# Fitting an antibody to a bacterial MbtH-like protein

A glutamate sits at the start of an acidic helix, with loops of an antibody light chain gathered around its side chain and backbone. It belongs to our target, a putative MbtH-like protein from bacteria, whose binding site also takes in nearby strands and loops. All structures and binding effects described here are model predictions, not experimental findings.

Target sequence: MSTREHTAGPRVQVVVNHEEQYSIWPADREPPAGWTPVGVAGPEEECLDWIEAHWTDLRPLSLRRAMGAERVAAP

Starting antibody Fv: VH: EVQLVQSGAEVKKPGSSVKVSCKASGGNFRNDAISWVRQAPGQGLEWMGGIELVLGTTNYAQKFQGRVTITADESTSTAYMELSSLRSEDTAVYYCARALFQGTGEPSWGQGTLVTVSS VL: NFMLTQPHSVSESPGKTVTISCTRSSGSITSSTIYWYQQRPGSAPTTVIYRNSRRASGVPDRFSGSIDSSSNSASLTISGLKTEDEADYYCQSKDYSVKELVFGGGTKLTVL

The two are predicted to dock like this:
Amino acid sequence: MSTREHTAGPRVQVVVNHEEQYSIWPADREPPAGWTPVGVAGPEEECLDWIEAHWTDLRPLSLRRAMGAERVAAP
Amino acid sequence: EVQLVQSGAEVKKPGSSVKVSCKASGGNFRNDAISWVRQAPGQGLEWMGGIELVLGTTNYAQKFQGRVTITADESTSTAYMELSSLRSEDTAVYYCARALFQGTGEPSWGQGTLVTVSS
Amino acid sequence: NFMLTQPHSVSESPGKTVTISCTRSSGSITSSTIYWYQQRPGSAPTTVIYRNSRRASGVPDRFSGSIDSSSNSASLTISGLKTEDEADYYCQSKDYSVKELVFGGGTKLTVL
Repeated sequence: MSTREHTAGPRVQVVVNHEEQYSIWPADREPPAGWTPVGVAGPEEECLDWIEAHWTDLRPLSLRRAMGAERVAAP
Repeated sequence: EVQLVQSGAEVKKPGSSVKVSCKASGGNFRNDAISWVRQAPGQGLEWMGGIELVLGTTNYAQKFQGRVTITADESTSTAYMELSSLRSEDTAVYYCARALFQGTGEPSWGQGTLVTVSS
Repeated sequence: NFMLTQPHSVSESPGKTVTISCTRSSGSITSSTIYWYQQRPGSAPTTVIYRNSRRASGVPDRFSGSIDSSSNSASLTISGLKTEDEADYYCQSKDYSVKELVFGGGTKLTVL
């Protein structure tokens, strides 16, 4: 049994879907279907900090695009 | 601010099931993670399980595996917890809460639902 | 996993400071975040501290949360105690190895 792994908490990773929504997933497991890693992994607080800094518009991407289309169409 | 409103108190017989609802208002239900936590009289908080809607995953505490089912209806912004094979020690207040497992913001709690199991 | 251990009860006089501990049994306290809930008699829990040290909306600044990695514990500190602070307090964390939430056993705070 490796002593370096006895005291470390499980690592988590940040994952993203096609709607640019973010979540946290165990780093030692495959993400669910429709989700891919962003490349950030570590203690939960670091992953939450990353999400807070990068997911500033909580609306799904498809909604953001639809609202952008409405603004262009309104003259 | 997200608000969680739960269904009313229930009195149940041993061996039956109960289904408690938790309706969310304010905010985006699709992005929610809803947990169910119960509290027996004079006891502490006990996590039963939860649903992470954006991920599409459900997790249950080992103690309740096989007796609890957690679901959600996105069209009504309502989560449900069903506990089967009820016994007297299941008498408790059942809470729903959001953002306990996922989210960068503060969790919020429903008002609680008393379930009494008696013959 | 792991367990979160809290003292069963603490008491202190109005105006004084109390600290409620939350000790993690295995793995590092820093691997996941700590939350603190207040539950007044007959009421639902409310959030006091989230993500280790952030105060929830409407929570006075006399409430603070901290992490001590050397003792593998979190603490809720309440200064300037008021009788209205008399409640049960729960710490909570997450166990990602099994994707479960972990609550401490709760601490009854009495303000005498």

Numbering runs sequentially along each chain and follows no antibody scheme. Antibody residues are labelled heavy or light, and their binding loops are the CDRs. Each variant is compared with the parent, meaning the best design up to that point.

## 1. Light p.Tyr96Arg

Light Tyr96, in CDR-L3, rests against target Val12, Ile24 and Glu44, the glutamate that starts the helix. It also hydrogen-bonds to Glu44 and, through its backbone, to target Arg29. With arginine in its place, predicted binding is weaker, and the parent stays.

The arginine forms a salt bridge with target Glu44 and still meets Ile24, but the Val12 and Arg29 contacts disappear. Light Ser32 trades packing for a hydrogen bond to target Glu44, while light Thr33 loses its backbone bond there. A complementary charge apparently cannot replace a ring that fits the nonpolar strand residues.

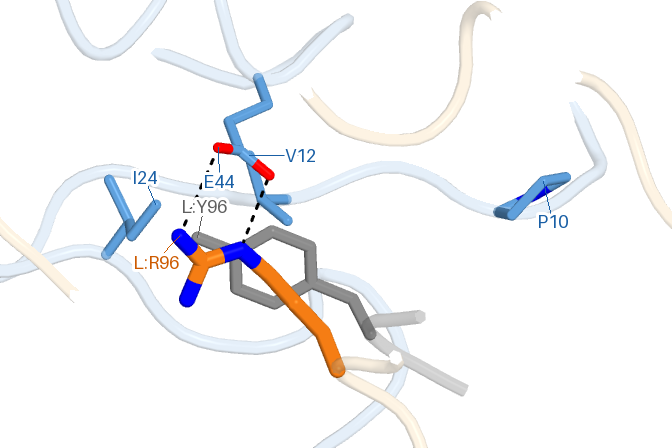
Light p.Tyr96Arg, with the old side chain in gray, the new one in orange, and target Pro10, Val12, Ile24 and Glu44 in blue. Dashes in these pictures mark polar contacts in a single prediction; the text follows the consensus of the predictions, so the two can differ.

## 2. Heavy p.Thr104Ile + light p.Gly27Ser + light p.Ser31Asp + light p.Tyr96Glu

Heavy Thr104 lies against target Leu48, Ile51 and Glu52, while light Gly27 has no consistent partner. Light Ser31 touches target Gly9 and shares a backbone hydrogen bond with Glu44, which light Tyr96 also holds. The combination is computed to be strongly unfavorable and is dropped.

The model cannot place this antibody reliably, so its contacts are unknown. New acidic groups near target Glu44 plausibly cause repulsion, although no single swap can be blamed.

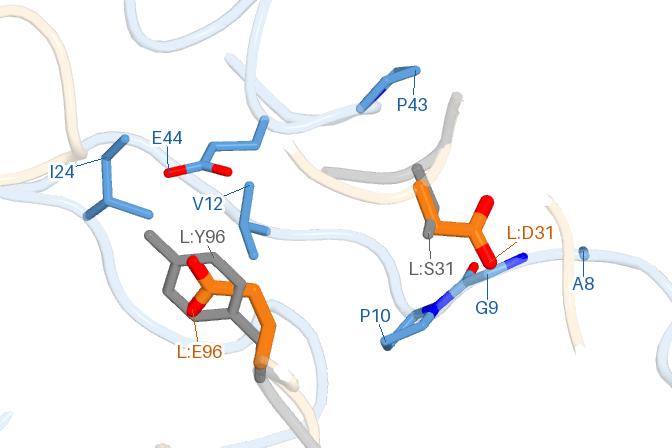
Light p.Tyr96Glu + light p.Ser31Asp, laid onto the parent's pose near target Gly9, Val12, Ile24 and Glu44.

## 3. Light p.Tyr96Ser

Serine keeps a hydroxyl at light position 96 but removes the ring that spans target Val12, Ile24 and Glu44. Predicted binding is far weaker, so tyrosine remains.

No dependable binding geometry emerges. Serine is probably too short to cover the nonpolar patch or put its hydroxyl where tyrosine does. That would also explain the smaller penalty for arginine, which is long enough to preserve some packing.

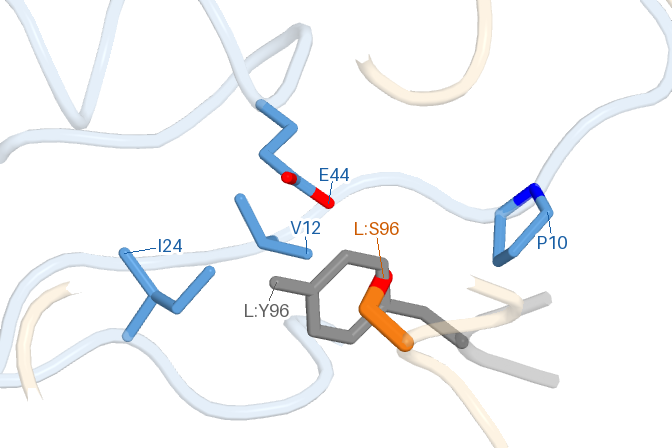
Light p.Tyr96Ser beside target Pro10, Val12, Ile24 and Glu44.

## 4. Heavy p.Leu55Tyr + heavy p.Thr104Val + light p.Thr33Arg + light p.Arg54Tyr

Heavy Leu55 nestles against target Ser23, Trp25 and Trp35, and heavy Thr104 sits on the helix. Light Thr33 hydrogen-bonds to target Glu44 and touches Glu45, while light Arg54 forms salt bridges with target Asp49 and Glu52. The modelled interface deteriorates sharply, and none of these swaps is kept.

The resulting pose is too uncertain to read. Lost salt bridges could contribute, as could crowding where larger side chains replace leucine and threonine.

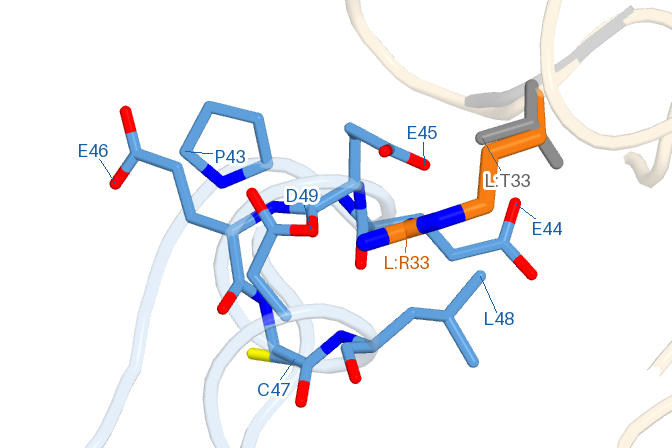
Light p.Thr33Arg, overlaid on the parent's pose beside target Glu44, Glu45, Leu48 and Asp49.

## 5. Light p.Lys99Arg

Light Lys99, in CDR-L3, only grazes target Trp25. Swapping it for arginine preserves the positive charge while changing the shape of the tip. Predicted binding is stronger, and this variant becomes the parent.

Light Arg99 lies against target Trp25 and hydrogen-bonds to the backbone of Ile24. Its flat guanidinium group likely suits both jobs, offering a broad face to the aromatic ring and hydrogen-bond donors to the strand.

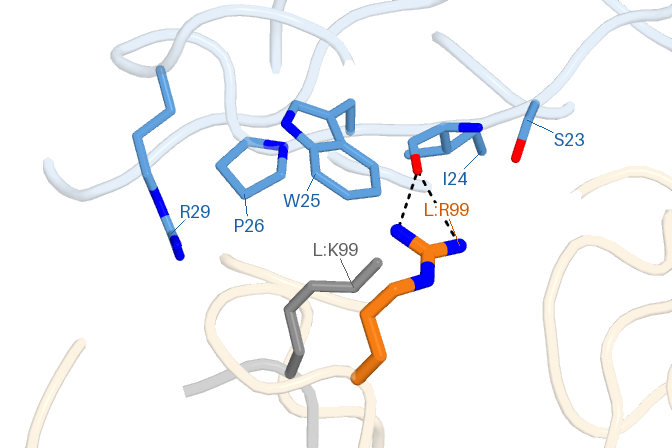
Light p.Lys99Arg with target Ser23, Ile24, Trp25, Pro26 and Arg29.

## 6. Heavy p.Asn28Thr + heavy p.Gln102Met + light p.Lys94Leu + light p.Tyr96Ser

Heavy Asn28 brushes target Leu58, and heavy Gln102 hydrogen-bonds to target Ser23 and the backbone of Tyr22. Light Lys94 and light Tyr96 both engage target Glu44, through a salt bridge and a hydrogen bond respectively. By the score, this variant is far inferior, leaving the parent unchanged.

The model settles on no trustworthy arrangement. The tyrosine-to-serine swap was very costly alone and may be enough to explain this. Methionine also lacks the amide that lets glutamine bond to the strand.

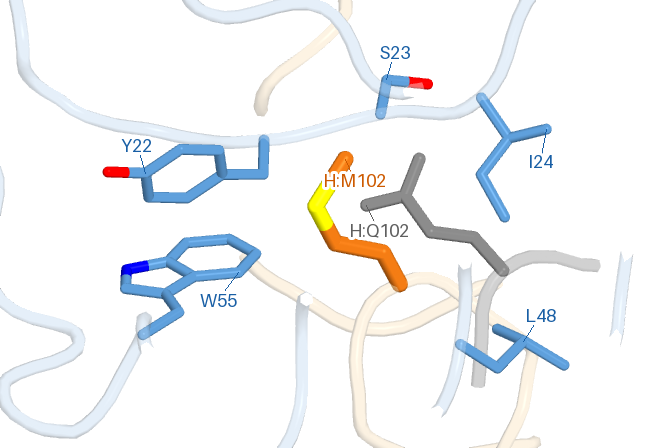
Heavy p.Gln102Met, placed on the parent's pose among target Tyr22, Ser23, Ile24, Leu48 and Trp55.

## 7. Heavy p.Gly103Arg + light p.Ser32Lys + light p.Thr33Asp + light p.Arg99Asn

Heavy Gly103 makes glancing contact with target Leu48. Light Ser32 and light Thr33 sit against target Glu44, and light Arg99 holds target Ile24 and Trp25. Together the swaps make predicted binding much weaker, and they are discarded.

Without a reliable pose, the explanation is tentative. Aspartate would bring negative charge up to target Glu44 and Glu45, and asparagine probably cannot reach the partners of light Arg99.

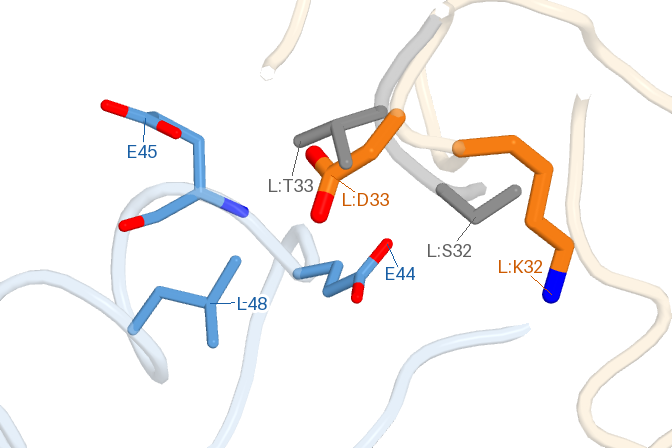
Light p.Thr33Asp + light p.Ser32Lys, superimposed on the parent's pose near target Glu44, Glu45 and Leu48.

## 8. Light p.Arg51His

From CDR-L2, light Arg51 forms salt bridges with target Glu45, Asp49 and Glu52 and leans on Leu48. Histidine here is computed to be highly unfavorable, so arginine stays.

Of those contacts, only the one with Leu48 survives. Farther away, heavy Asn31 loses hydrogen bonds to target Gln21 and Leu58, and heavy Val54 no longer rests on Gln21. Histidine is shorter and mostly uncharged at neutral pH, which likely leaves it unable to link acids on successive helical turns.

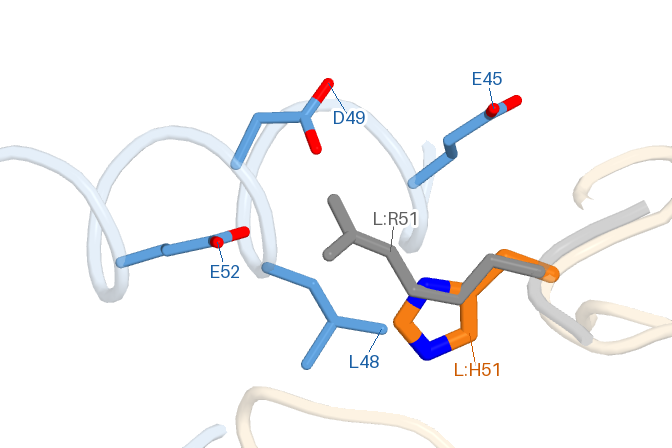
Light p.Arg51His facing target Glu45, Leu48, Asp49 and Glu52.

## 9. Light p.Thr33Phe

Light Thr33, in CDR-L1, fits against target Glu44 and Glu45, bonding to Glu44 through both its backbone and its hydroxyl. With phenylalanine, the modelled interface deteriorates severely, and the swap is rejected.

The antibody's placement becomes uncertain. Phenylalanine has no hydroxyl, and its ring is probably too bulky for a spot where the loop comes so close to the helix.

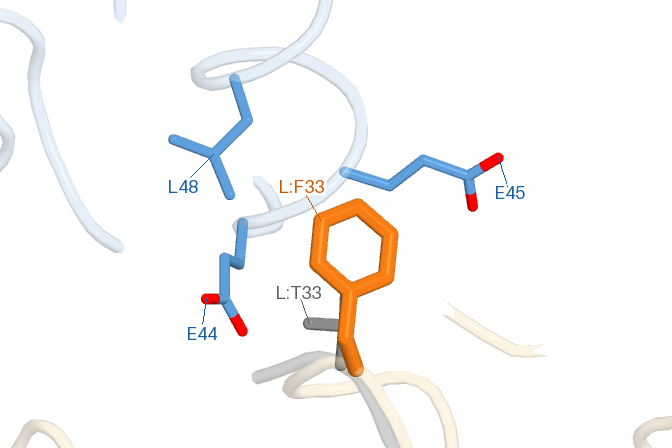
Light p.Thr33Phe next to target Glu44, Glu45 and Leu48.

## 10. Heavy p.Gln102Glu + heavy p.Pro107Gly + light p.Thr33Pro + light p.Tyr96Val

Heavy Gln102 bonds to target Tyr22 and Ser23, whereas heavy Pro107 has no lasting target contact. Light Thr33 and light Tyr96 both hydrogen-bond to target Glu44. The variant is markedly inferior by the score and goes no further.

No credible pose is available to inspect. Proline lacks both a hydroxyl and a backbone NH, and valine lacks tyrosine's reach and polar tip. The grip on target Glu44 plausibly suffers, though the heavy-chain swaps may also matter.

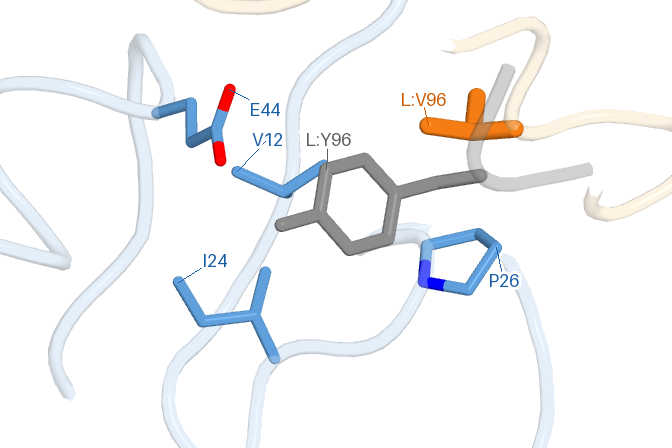
Light p.Tyr96Val, laid over the parent's pose with target Val12, Ile24, Pro26 and Glu44.

## 11. Light p.Ser31Thr

In the current parent, light Ser31 of CDR-L1 just skims target Pro10 and Glu44. Threonine adds a methyl group. The modelled interface improves, and the swap joins light Arg99 in the new parent.

Light Thr31 presses against target Pro10 and makes a backbone-to-backbone hydrogen bond with Glu44, although light Ser32 loses its packing there. The branched side chain may fill a small gap and steady the loop.

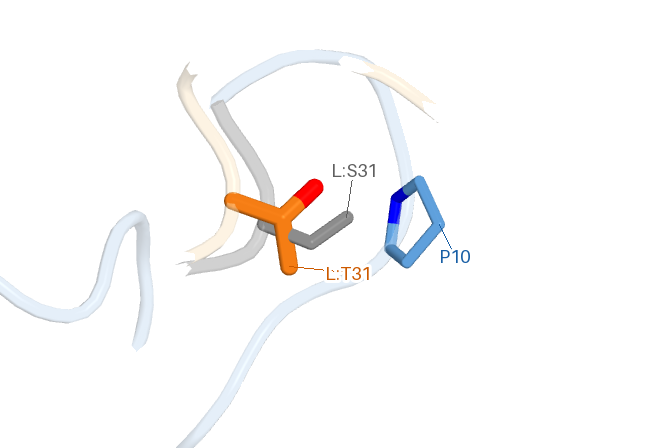
Light p.Ser31Thr beside target Pro10.

## 12. Heavy p.Arg30Tyr + heavy p.Thr104Leu + light p.Arg51Tyr + light p.Ser97Thr

Heavy Arg30 touches target Pro60, and heavy Thr104 meets target Leu48, Ile51 and Glu52. Light Arg51 pairs with the helix acids, while the backbone of light Ser97 bonds to target Arg29. Predicted binding is far weaker, and the parent is retained.

Heavy Tyr30 spreads over target Arg59, Pro60 and Leu63, heavy Leu104 meets target Ile51 and Trp55, and light Thr97 keeps the backbone bond. Light Tyr51, however, touches only target Leu48. Heavy Gln102 and light Arg99 also lose some of their hold on the strand. The missing salt bridges are a likely cause, echoing the histidine variant, but the tyrosine is not tested alone.

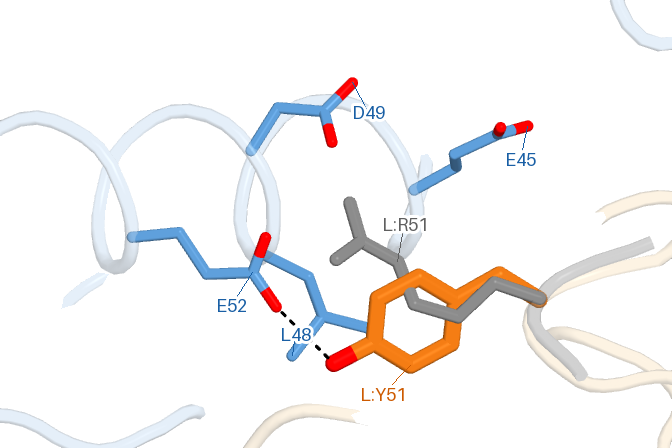
Light p.Arg51Tyr opposite target Glu45, Leu48, Asp49 and Glu52.

## 13. Heavy p.Asn31Leu

Heavy Asn31, in CDR-H1, hydrogen-bonds to target Gln21 and the backbone of Leu58 while resting on Trp55. Leucine is similar in size but nonpolar. Predicted binding is essentially unchanged, so the parent keeps asparagine.

The leucine gives up the hydrogen bonds and lies against target Trp55 and Leu58. Nonpolar contact seems to repay roughly what the lost bonds cost.

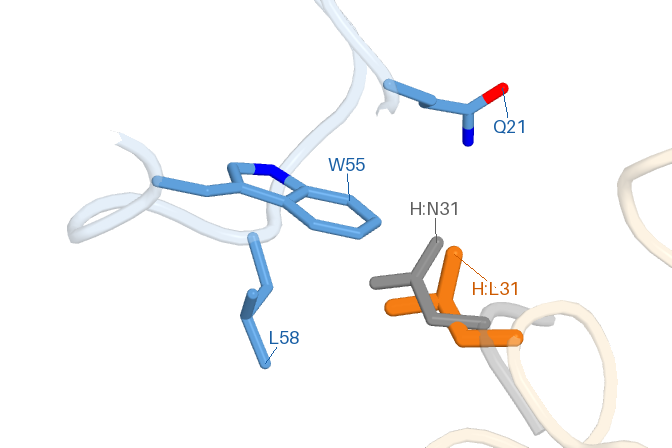
Heavy p.Asn31Leu with target Gln21, Trp55 and Leu58.

## 14. Heavy p.Asn31Leu + heavy p.Thr57Ile + heavy p.Thr104Ile + light p.Ile34Val

Heavy Asn31 again starts out against target Gln21, Trp55 and Leu58, and heavy Thr104, in CDR-H3, against target Leu48, Ile51 and Glu52. Neither heavy Thr57 nor light Ile34 consistently touches the target. The combination is computed to be favorable, and all four swaps enter the parent.

Heavy Leu31 now contacts target Gln21 as well as Trp55 and Leu58, and heavy Ile104 covers target Ile51 and Glu52. Heavy Phe101 gains contact with target Leu58, while light Lys94 lets go of target Glu44. A better nonpolar fit by the heavy chain may explain the gain. Since the leucine was neutral alone, the other swaps apparently contribute, but their effects cannot be separated.

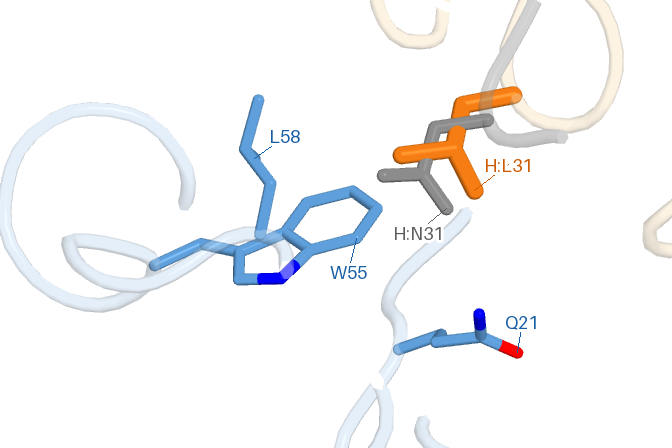
Heavy p.Asn31Leu in the combined variant, beside target Gln21, Trp55 and Leu58.

## 15. Light p.Leu101Arg

Light Leu101 lies in CDR-L3 without a stable contact to the target. Replacing it with arginine is computed to be about neutral, and leucine is kept.

The arginine finds no steady partner either. Light Thr31 picks up contact with target Pro10, to no clear benefit. Extra positive charge seems to offer little when it does not reach the target's acids.

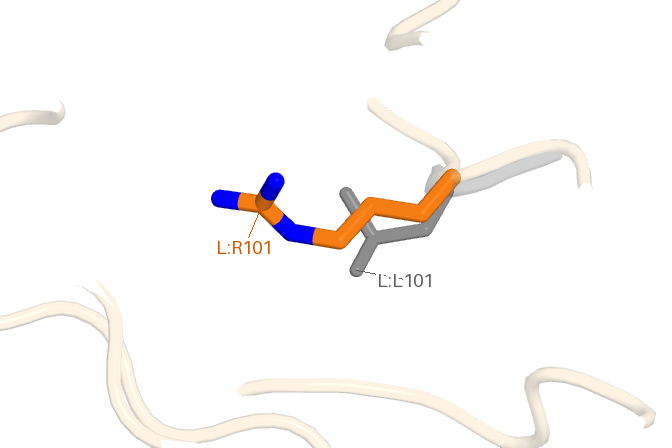
Light p.Leu101Arg, with no target residue close enough to be drawn.

## What this target wants

The best design is variant 14, whose predicted binding is far stronger than the start's and whose interface is modelled with confidence. It carries heavy p.Asn31Leu + heavy p.Thr57Ile + heavy p.Thr104Ile + light p.Ser31Thr + light p.Ile34Val + light p.Lys99Arg.

Final antibody Fv: VH: EVQLVQSGAEVKKPGSSVKVSCKASGGNFRLDAISWVRQAPGQGLEWMGGIELVLGITNYAQKFQGRVTITADESTSTAYMELSSLRSEDTAVYYCARALFQGIGEPSWGQGTLVTVSS VL: NFMLTQPHSVSESPGKTVTISCTRSSGSITTSTVYWYQQRPGSAPTTVIYRNSRRASGVPDRFSGSIDSSSNSASLTISGLKTEDEADYYCQSKDYSVRELVFGGGTKLTVL

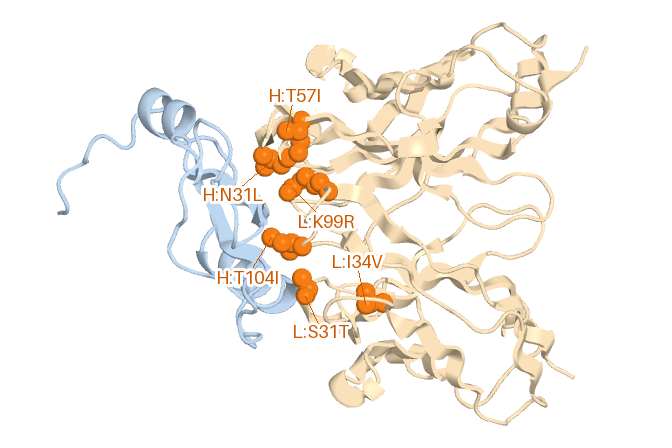
The final complex, with the target in pale blue, the antibody in pale orange, and side chains that differ from the start as orange spheres.

The predictions favor a closely fitted set of hydrogen bonds around target Glu44. That means compact threonines at light 31 and 33, plus a tyrosine at light 96 whose ring also covers target Val12 and Ile24. Along the helix, they favor long, positive side chains, with light Arg51 and Arg54 reaching target Glu45, Asp49 and Glu52. The evidence is firmest for light Arg51, which was swapped alone.

On the strands, arginine is preferred to lysine at light 99, where it meets target Ile24 and Trp25. Heavy Gln102 supplies a hydrogen bond to target Ser23, and heavy Val54 and Leu55 cover target Trp35. Nonpolar side chains at heavy 31, 101 and 104 fit around target Ile51, Trp55 and Leu58, though the gain there appears only in combination.

The predictions argue against shrinking light Tyr96, putting a bulky ring at light 33 or removing the charge of light Arg51. Less directly, they also disfavor acidic side chains near target Glu44. Positive charge alone is not enough for this acidic site, and appears to help only where the side chain's shape and reach also fit.